The surface this antibody Fv covers is mostly one face of a helix near the end of its target, a transposable element protein from Prunus (the sequence may be just one domain of it). Isoleucines lie along that face between acidic and basic side chains, and a charged loop leads into it.

Target: MEQSGSKTSHAEKPEKLKGTDFKRRFLDFKMVDSKPVVKQVEDLQKIIHEILAEGMKINESFQVAFLIEKLPQNWKEFKSYLKHKRKEMSMEDLIIRLRIKEDN

Starting Fv: VH: EVQLVQSGGDLVQPGGSLRLSCAVSGFSSSGYSFTWVRQAPGRGLEWVSLIKHDGQIYYADSVKGRFTISRDNSKNTLYLQMNSLRVEDTAVYYCARGAGEGRPFDLLLYWGQGTLVTVSS VL: DIQMTQSPSALSASVGDRVTITCQASQDIKKYLNWYQQKPGKAPKLLIYDTSRLRTGVPSRFSGGGSGTDFTFTISSLQPEDIATYYCHQTQTDQATFGQGTKVELK

Predicted starting complex, target first:
């Protein structure tokens, strides 16, 4: 899903969905050293899923860059490595790399 | 979206040559490793060759010296040049993309559809 | 080369049965063991990577385990669409070898 500018949908969501609240949670999202990165990635993916379900589009390359930027401090060196590769990477590629890195 | 479309399979005589192509779309081929895997009729999968993002290349002993893997990033295309073909090279050949630049990311996320190479006297 | 040996070569099971396939490496491959599903006439598909990590979209009835040289692949409740040949694949080395495959058939 990297649907950007291709079409606009006016599909309004039920009042119990809070589009602006999910955008705020996305921008304010932070990872901490004390939790597994994979678990925190799952939390971010839930937020992204809710935003997309509202009909909002988030470019995939932006999602990749955002996730990399949010990696916690104890992953600083791997984060730096990933920043040099992000234009060549899908979300699936990134998530697989993070899982493999954490498991080693 | 992400696709590997293969071509170049044919019937050839022993000792002949053939070049297989694997056209990549939906992503840039640079930055990833690519693998050729073959499967003889009724048999299992056999790893054939790997090319890493930086150009390092590995071959199975059974094809070393006869096969050459290469890529043309300007055409987003991977190639397998097969020379001195033998009957035992008869197989469906698959190209596949790794999850990253190389090991341990050489798990095969995306596969081409396969192309049949028949070597028959 | 690291040799990968799967057992069994073939099995028959009924819908709902638990299916277990084993894979043994000739050398320590740590956790770098992947599982693929292949249906007749189609390219293989990755199901499990790094021993036990399910690829996105893979049903939870599939699981993997093990470490070092001994690995398992399990389908907790076989479904008709799971009829296929399954391959293990090591990525510890650049010569990333496959097991010989296990054909799973309906009884």
């Amino acid at each position: 899903m990297e649907q950007s500018g291709s079409k606009t949908s006016h599909a309004e969501k039920p009042e119990k969905l809070k589009g602006t609240d999910f955008k705020r949670r996305f921008l304010d999202f932070k990872m901490v050293d004390s939790k597994p990165v994979v678990k925190q990635v799952e939390d971010l993916q839930k937020i992204i899923h809710e935003i997309l379900a509202e009909g909002m589009k988030i470019n995939e390359s932006f999602q990749v860059a955002f996730l990399i930027e949010k990696l916690p401090q104890n992953w600083k060196e791997f984060k730096s490595y990933l920043k040099h590769k992000r234009k060549e990477m899908s979300m699936e590629d990134l998530i697989i790399r993070l899982r493999i890195k954490e498991d080693n | 979206e992400v696709q590997l479309v293969q071509s170049g399979g044919d019937l050839v005589q022993p000792g002949g040559s053939l070049r297989l192509s694997c056209a990549v779309s939906g992503f840039s081929s640079s930055g990833y490793s690519f693998t050729w895997v073959r499967q003889a009729p009724g048999r299992g999968l056999e790893w054939v060759s790997l090319i890493k993002h930086d150009g390092q290349i590995y071959y199975a002993d059974s094809v070393k010296g006869r096969f050459t893997i290469s890529r043309d990033n300007s055409k987003n295309t991977l190639y397998l040049q097969m020379n001195s073909l033998r009957v035992e090279d008869t197989a469906v050949y698959y190209c596949a993309r790794g999850a990253g630049e190389g090991r341990p990311f050489d798990l095969l996320l995306y596969w081409g559809q396969g192309t049949l190479v028949t070597v028959s006297s | 080369d690291i040799q990968m040996t799967q057992s069994p070569s073939a099995l028959s099971a009924s819908v709902g049965d638990r299916v277990t396939i084993t894979c043994q490496a000739s050398q320590d491959i740590k956790k770098y063991l992947n599982w693929y599903q292949q249906k007749p006439g189609k390219a293989p598909k990755l199901l499990i990577y790094d021993t036990s990590r399910l690829r996105t979209g893979v049903p939870s009835r599939f699981s993997g385990g093990g470490s070092g040289t001994d690995f398992t692949f399990t389908i907790s409740s076989l479904q008709p669409e799971d009829i296929a040949t399954y391959y293990c694949h090591q990525t510890q080395t650049d010569q990333a070898t496959f097991g010989q495959g296990t054909k799973v058939e309906l009884k």

Every structure and binding effect here is computed, not measured. Binder residues carry HC or LC for heavy or light chain, and unprefixed residues belong to the target. Numbering runs sequentially along each chain, without an antibody scheme. A script makes each variant from the running best, initially the starting Fv.

The first variant is HC H53Y + HC Y110R + LC K31E. HC Tyr110 hydrogen-bonds to Glu92, LC Lys31 grazes Asp103, and HC His53 has no consistent partner. Predicted binding is far weaker, and the Fv cannot be placed reliably. Losing the Glu92 bond may matter, but any of the mutations could be responsible.

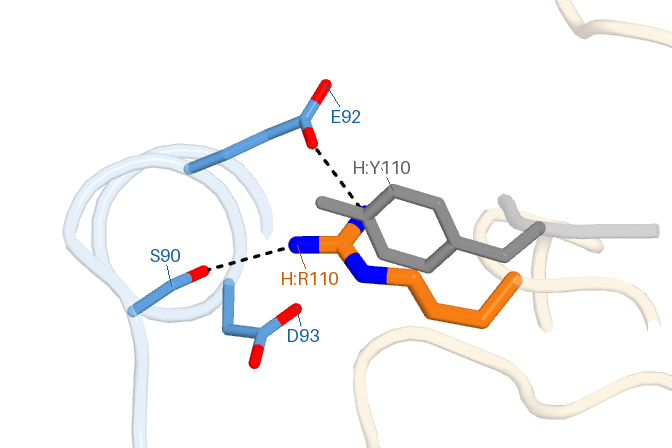
HC Y110R near Glu92 and Asp93, with the old side chain gray, the new one orange and target residues blue. Dashes in these pictures mark polar contacts in a single prediction; a bond that most other predictions lack is treated as absent in the text.

LC Y49R replaces a framework tyrosine that lies against Ile96 and Arg99 and hydrogen-bonds to the latter. The variant is predicted to bind far worse, with no dependable placement. It probably loses useful ring packing while bringing a positive charge close to Arg99.

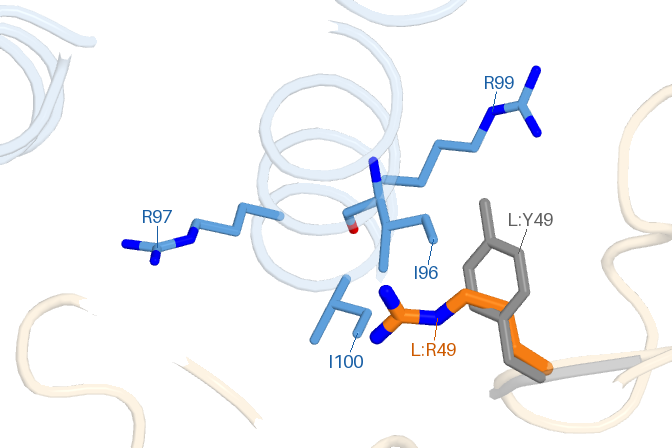
LC Y49R, overlaid on the earlier pose, beside Ile96, Arg99 and Ile100.

Next comes HC R97I + HC G100R + LC D50S. In CDR-H3, HC Arg97 forms a salt bridge with Asp93 and HC Gly100 brushes the target's Arg97, while LC Asp50 sits near the like-charged Asp103. The combination is computed to be strongly unfavorable. Its geometry is uncertain, but a lost salt bridge and repulsion between arginines are plausible costs.

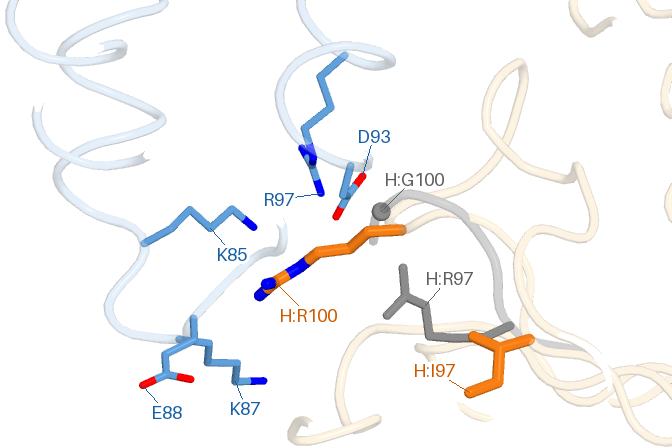
HC R97I + HC G100R with the target's Glu88, Asp93 and Arg97.

LC Y49Q puts glutamine in place of the ring on Ile96 and Arg99. Predicted binding is weaker, and no clear arrangement emerges. Glutamine is neutral and can hydrogen-bond, so charge alone seems not to explain this position's sensitivity.

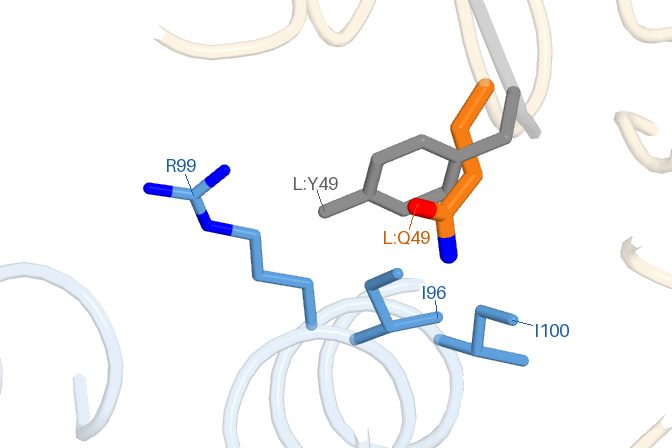
LC Y49Q, superimposed on the earlier pose, with Ile96, Arg99 and Ile100.

HC E101F changes a CDR-H3 glutamate that hydrogen-bonds to Tyr81 and pairs with Lys85. This mutation alone is predicted to bind far worse. There is no trustworthy structure, but phenylalanine can supply neither interaction, which suggests that this spot prefers an acid.

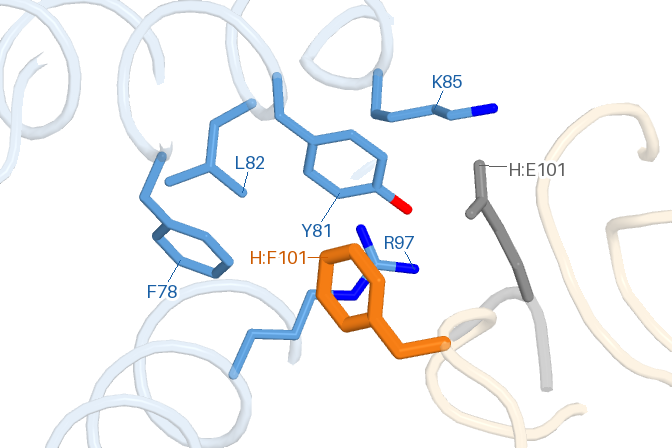
HC E101F among the target's Phe78, Tyr81, Lys85 and Arg97.

HC S30H + LC Y49V alters a serine that only skims Glu88, along with the tyrosine over Ile96 and Arg99. Predicted binding falls sharply, leaving the pose unresolved. Valine's short reach is a likely cause, given the other LC Tyr49 mutations, though the histidine may contribute.

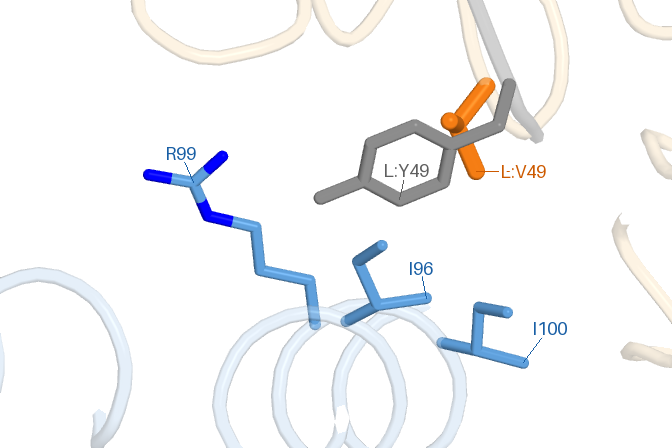
LC Y49V, laid over the earlier pose, near Ile96, Arg99 and Ile100.

HC G31E + LC R53H changes both ends of the site. HC Gly31 lightly touches the target's Glu88 and Arg97, and LC Arg53 forms a salt bridge with Asp103 but lies close to the positive Arg99. The pair is predicted to bind far better and becomes the running best. HC Glu31 rests against Glu88, while LC His53 lies on Arg99 and hydrogen-bonds to Asp103. Nearby, LC Tyr32 gains packing with Ile100 and Asn104, and LC Asp50 with Asp103. A mostly neutral histidine may ease repulsion while keeping a polar link, although neither mutation is tested alone.

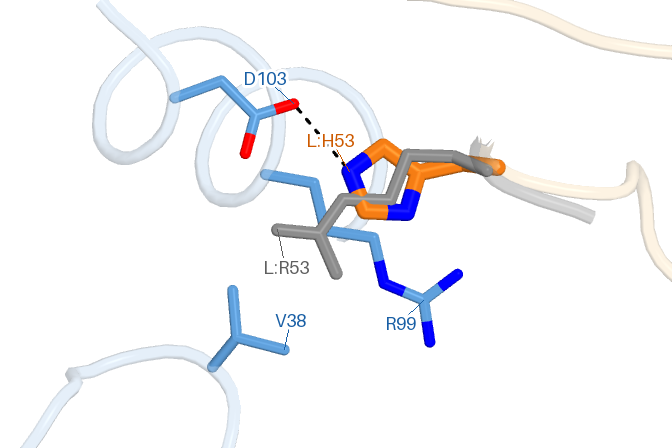
LC R53H with Val38, Arg99 and Asp103.

HC E31I + LC Y49N + LC R55K replaces the glutamate on Glu88, the tyrosine now spanning Ile96, Arg99 and Ile100, and an arginine paired with Glu92. Predicted binding is much weaker, with no convincing placement. Removing the tyrosine is again a reasonable suspect, but the other mutations cannot be cleared.

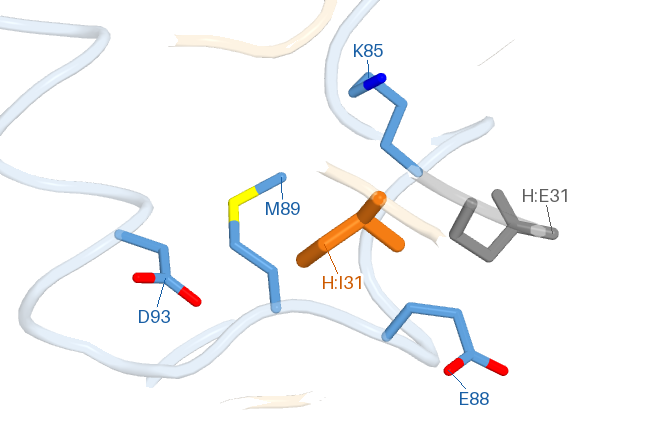
HC E31I near Lys85, Glu88 and Met89.

In HC E31Y + LC R55Q + LC T56V, the outgoing residues respectively lean on Glu88, form a salt bridge with Glu92 and graze Glu92. This variant is predicted to bind worse. HC Tyr31 reaches Lys85, LC Gln55 meets Ile96 and LC Val56 meets Ile95, but the salt bridge disappears and HC Leu107 leaves Ile96. The new contacts apparently do not repay the losses.

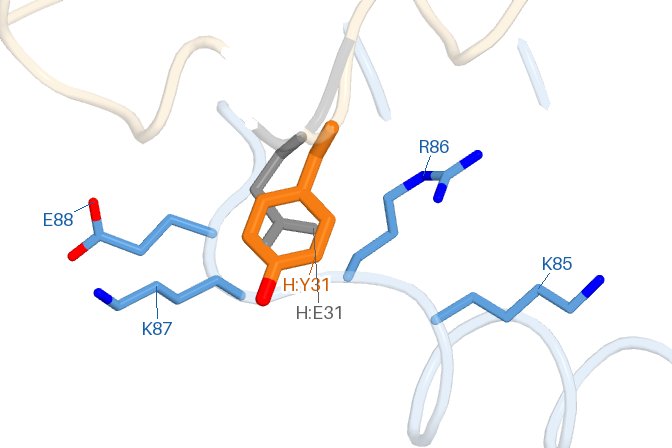
HC E31Y beside the stretch from Lys85 to Glu88.

HC L109N swaps a CDR-H3 leucine resting on Ile96 for a small amide. Predicted binding is essentially unchanged, so the leucine stays. HC Asn109 hydrogen-bonds to Asp93 while HC Ala99 picks up contact with Ile96, which looks like an even trade.

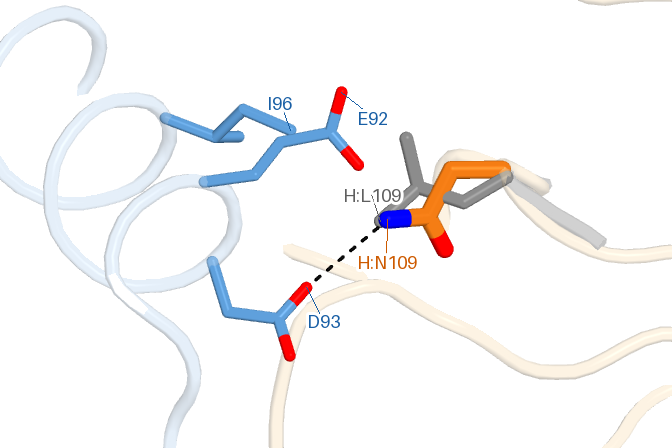
HC L109N with Glu92, Asp93 and Ile96.

HC R97Y + LC D50Y replaces the arginine paired with Asp93 and the aspartate against Ile100 and Asp103. The change is computed to be unfavorable. LC Tyr50 still touches Ile100 and hydrogen-bonds to Asn104, but HC Tyr97 finds no lasting partner, and some packing on the helix is lost elsewhere. Both variants that remove HC Arg97 do poorly, suggesting that its salt bridge matters, though neither isolates it.

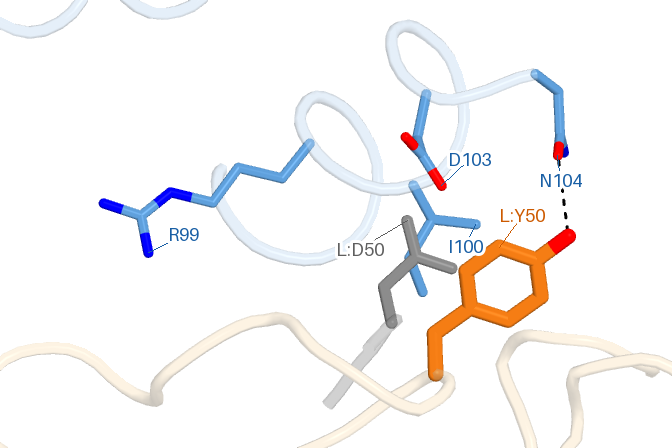
LC D50Y near Ile100, Asp103 and Asn104.

HC G100L + LC Y49S enlarges the glycine beside the target's Arg97 and shrinks the tyrosine covering Ile96, Arg99 and Ile100. The result is far weaker predicted binding and an uncertain pose. Serine's hydroxyl probably cannot stand in for a whole tyrosine, and leucine may also strain the loop.

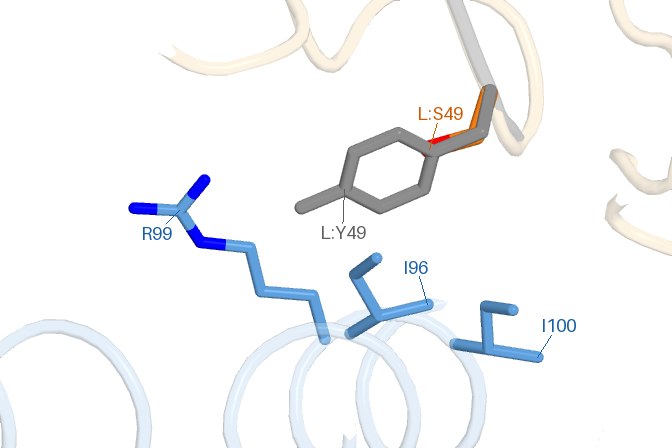
LC Y49S, mapped onto the earlier pose, with Ile96, Arg99 and Ile100.

HC G100D + LC D50E adds an acid where glycine brushes the target's Arg97 and lengthens the acid on Ile100 and Asp103. Predicted binding is weaker. HC Asp100 does form a salt bridge with that arginine, but LC Glu50 remains near the negative Asp103, HC Tyr32 loses Asp93 and LC Tyr32 loses Ile100. Disturbing these neighbors may cost more than the charge pair gains.

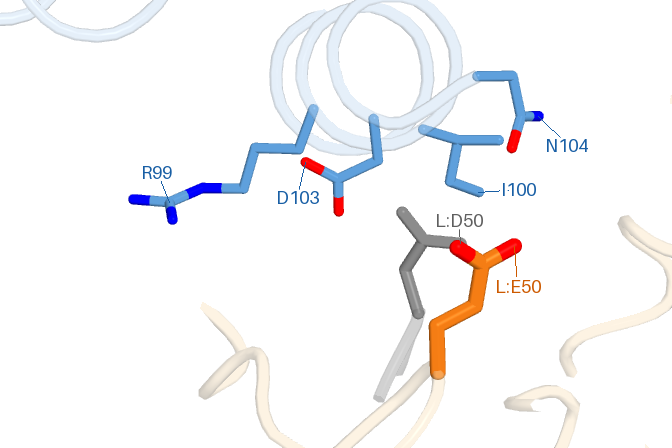
LC D50E alongside Arg99, Ile100 and Asp103.

HC P104A + HC F105Y + LC Y49I changes the rings around Ile100. Besides touching it, HC Phe105 contacts the target's Phe78 and Arg97, and LC Tyr49 contacts Ile96 and Arg99. The variant is predicted to bind much worse. HC Ala104 hardly reaches the helix, HC Tyr105 has no stable contact, and LC Ile49 keeps only Ile96. Uncovering Ile100 is a likely explanation, with the blame impossible to divide.

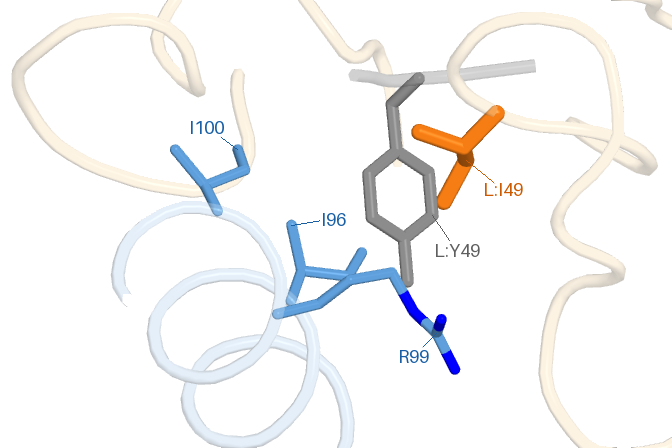
LC Y49I with Ile96, Arg99 and Ile100.

Next is HC Y32F + HC E101D + LC Y32H. HC Tyr32 hydrogen-bonds to Asp93 and the Glu88 backbone, HC Glu101 engages Tyr81 and Lys85, and LC Tyr32 lies on Ile100 and Asn104. Predicted binding is stronger, making this the running best. HC Phe32 keeps its packing on Asp93 without the hydrogen bonds, HC Asp101 preserves the links to Tyr81 and Lys85, and LC His32 touches Asn104. These contacts do not explain the gain.

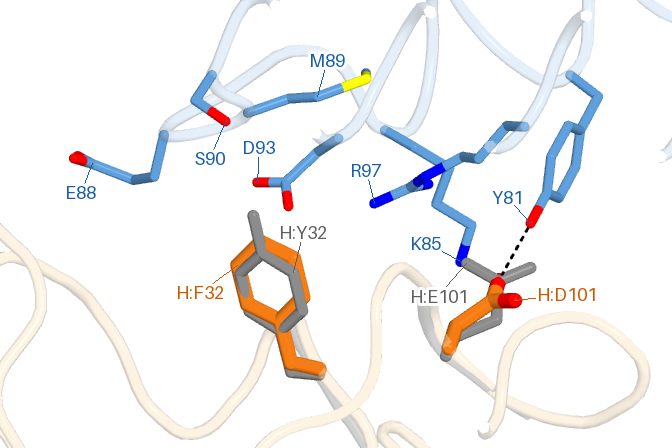
HC Y32F + HC E101D with Tyr81, Lys85, Glu88 and Asp93.

HC F27Y + HC L109Y replaces a phenylalanine just within reach of Glu88 and the leucine on Ile96. The pair is computed to be about neutral and is not kept. HC Tyr27 hydrogen-bonds to Glu60 and lies along Glu88, Met89 and Ser90, while HC Tyr109 contacts Glu92 and Ile96 and bonds to Asp93. HC Phe105 loses Phe78, which may offset these additions.

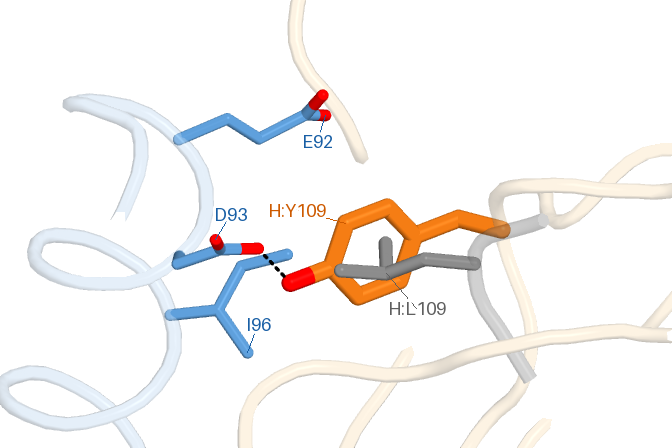
HC L109Y beside Glu92, Asp93 and Ile96.

HC F32Y + LC L54Y restores the hydroxyl to the ring on Asp93 and replaces a leucine that skims Arg99. This variant is predicted to bind worse. HC Tyr32 regains its hydrogen bonds and LC Tyr54 stays marginal, but LC Asp50 and LC His53 lose packing with Asp103. The bulkier LC residue may shift CDR-L2, or the HC position may simply prefer phenylalanine.

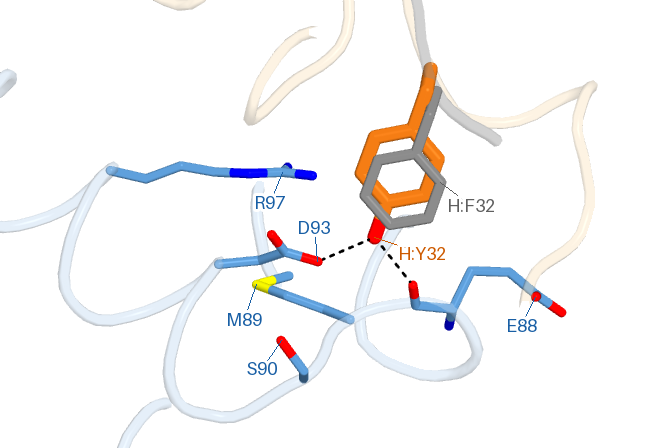
HC F32Y near Glu88, Met89 and Asp93.

HC A99L enlarges a CDR-H3 alanine whose backbone hydrogen-bonds to the target's Arg97. The mutation is computed to be favorable and is kept. HC Leu99 retains that bond, adds a backbone bond to Arg86, and nestles against the target's Asp93, Ile96 and Arg97. HC Ser28 and HC Glu31 gain hydrogen bonds to the target loop, although HC Phe32 and HC Pro104 lose their packing on the helix. Leucine probably fills space that alanine leaves open.

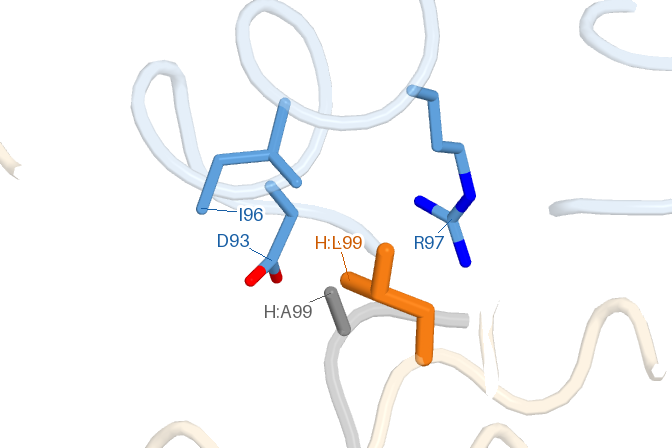
HC A99L with the target's Asp93, Ile96 and Arg97.

That variant is the overall best, with a confidently modelled interface and far stronger predicted binding than the start. It carries HC G31E + HC Y32F + HC A99L + HC E101D + LC Y32H + LC R53H.

Final Fv: VH: EVQLVQSGGDLVQPGGSLRLSCAVSGFSSSEFSFTWVRQAPGRGLEWVSLIKHDGQIYYADSVKGRFTISRDNSKNTLYLQMNSLRVEDTAVYYCARGLGDGRPFDLLLYWGQGTLVTVSS VL: DIQMTQSPSALSASVGDRVTITCQASQDIKKHLNWYQQKPGKAPKLLIYDTSHLRTGVPSRFSGGGSGTDFTFTISSLQPEDIATYYCHQTQTDQATFGQGTKVELK

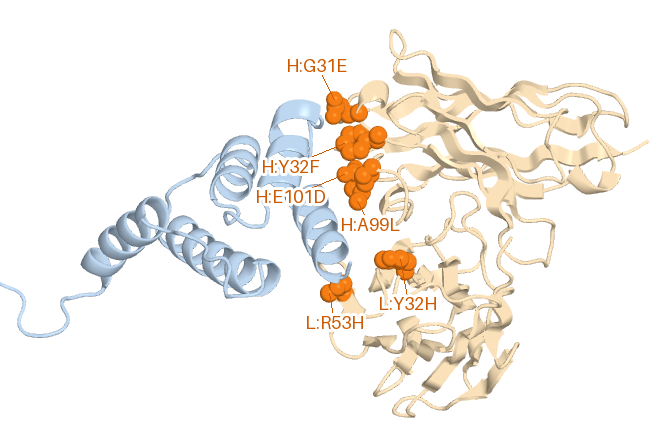
The final complex, with the target pale blue, the binder pale orange and side chains that differ from the start as orange spheres.

The predictions favor a binder that covers Ile96 and Ile100 with nonpolar and aromatic side chains: HC Leu99, HC Phe105, HC Leu107 and LC Tyr49, which also hydrogen-bonds to Arg99. Every variant lacking that tyrosine is predicted to bind worse, although no other aromatic is tried there. HC position 109 is more forgiving.

Around this core, they favor matched polar partners. An acid at HC position 101 faces Tyr81 and a basic patch, pairing with the target's Arg86 and Arg97 in the final model. HC Arg97 pairs with Asp93, while LC Arg55 and HC Tyr110 hold Glu92. At the edges, HC Glu31 lies along the loop, LC His53 sits between Arg99 and Asp103, and LC His32 bonds to Asn104. Apart from the need for an acid at HC position 101, these polar preferences rest on combined mutations.

The changes to avoid are those that strip rings from the isoleucines, remove the salt bridges or put positive charge beside Arg99. Extra contacts alone are a poor guide, since several variants gain them, give up others and are predicted to bind no better.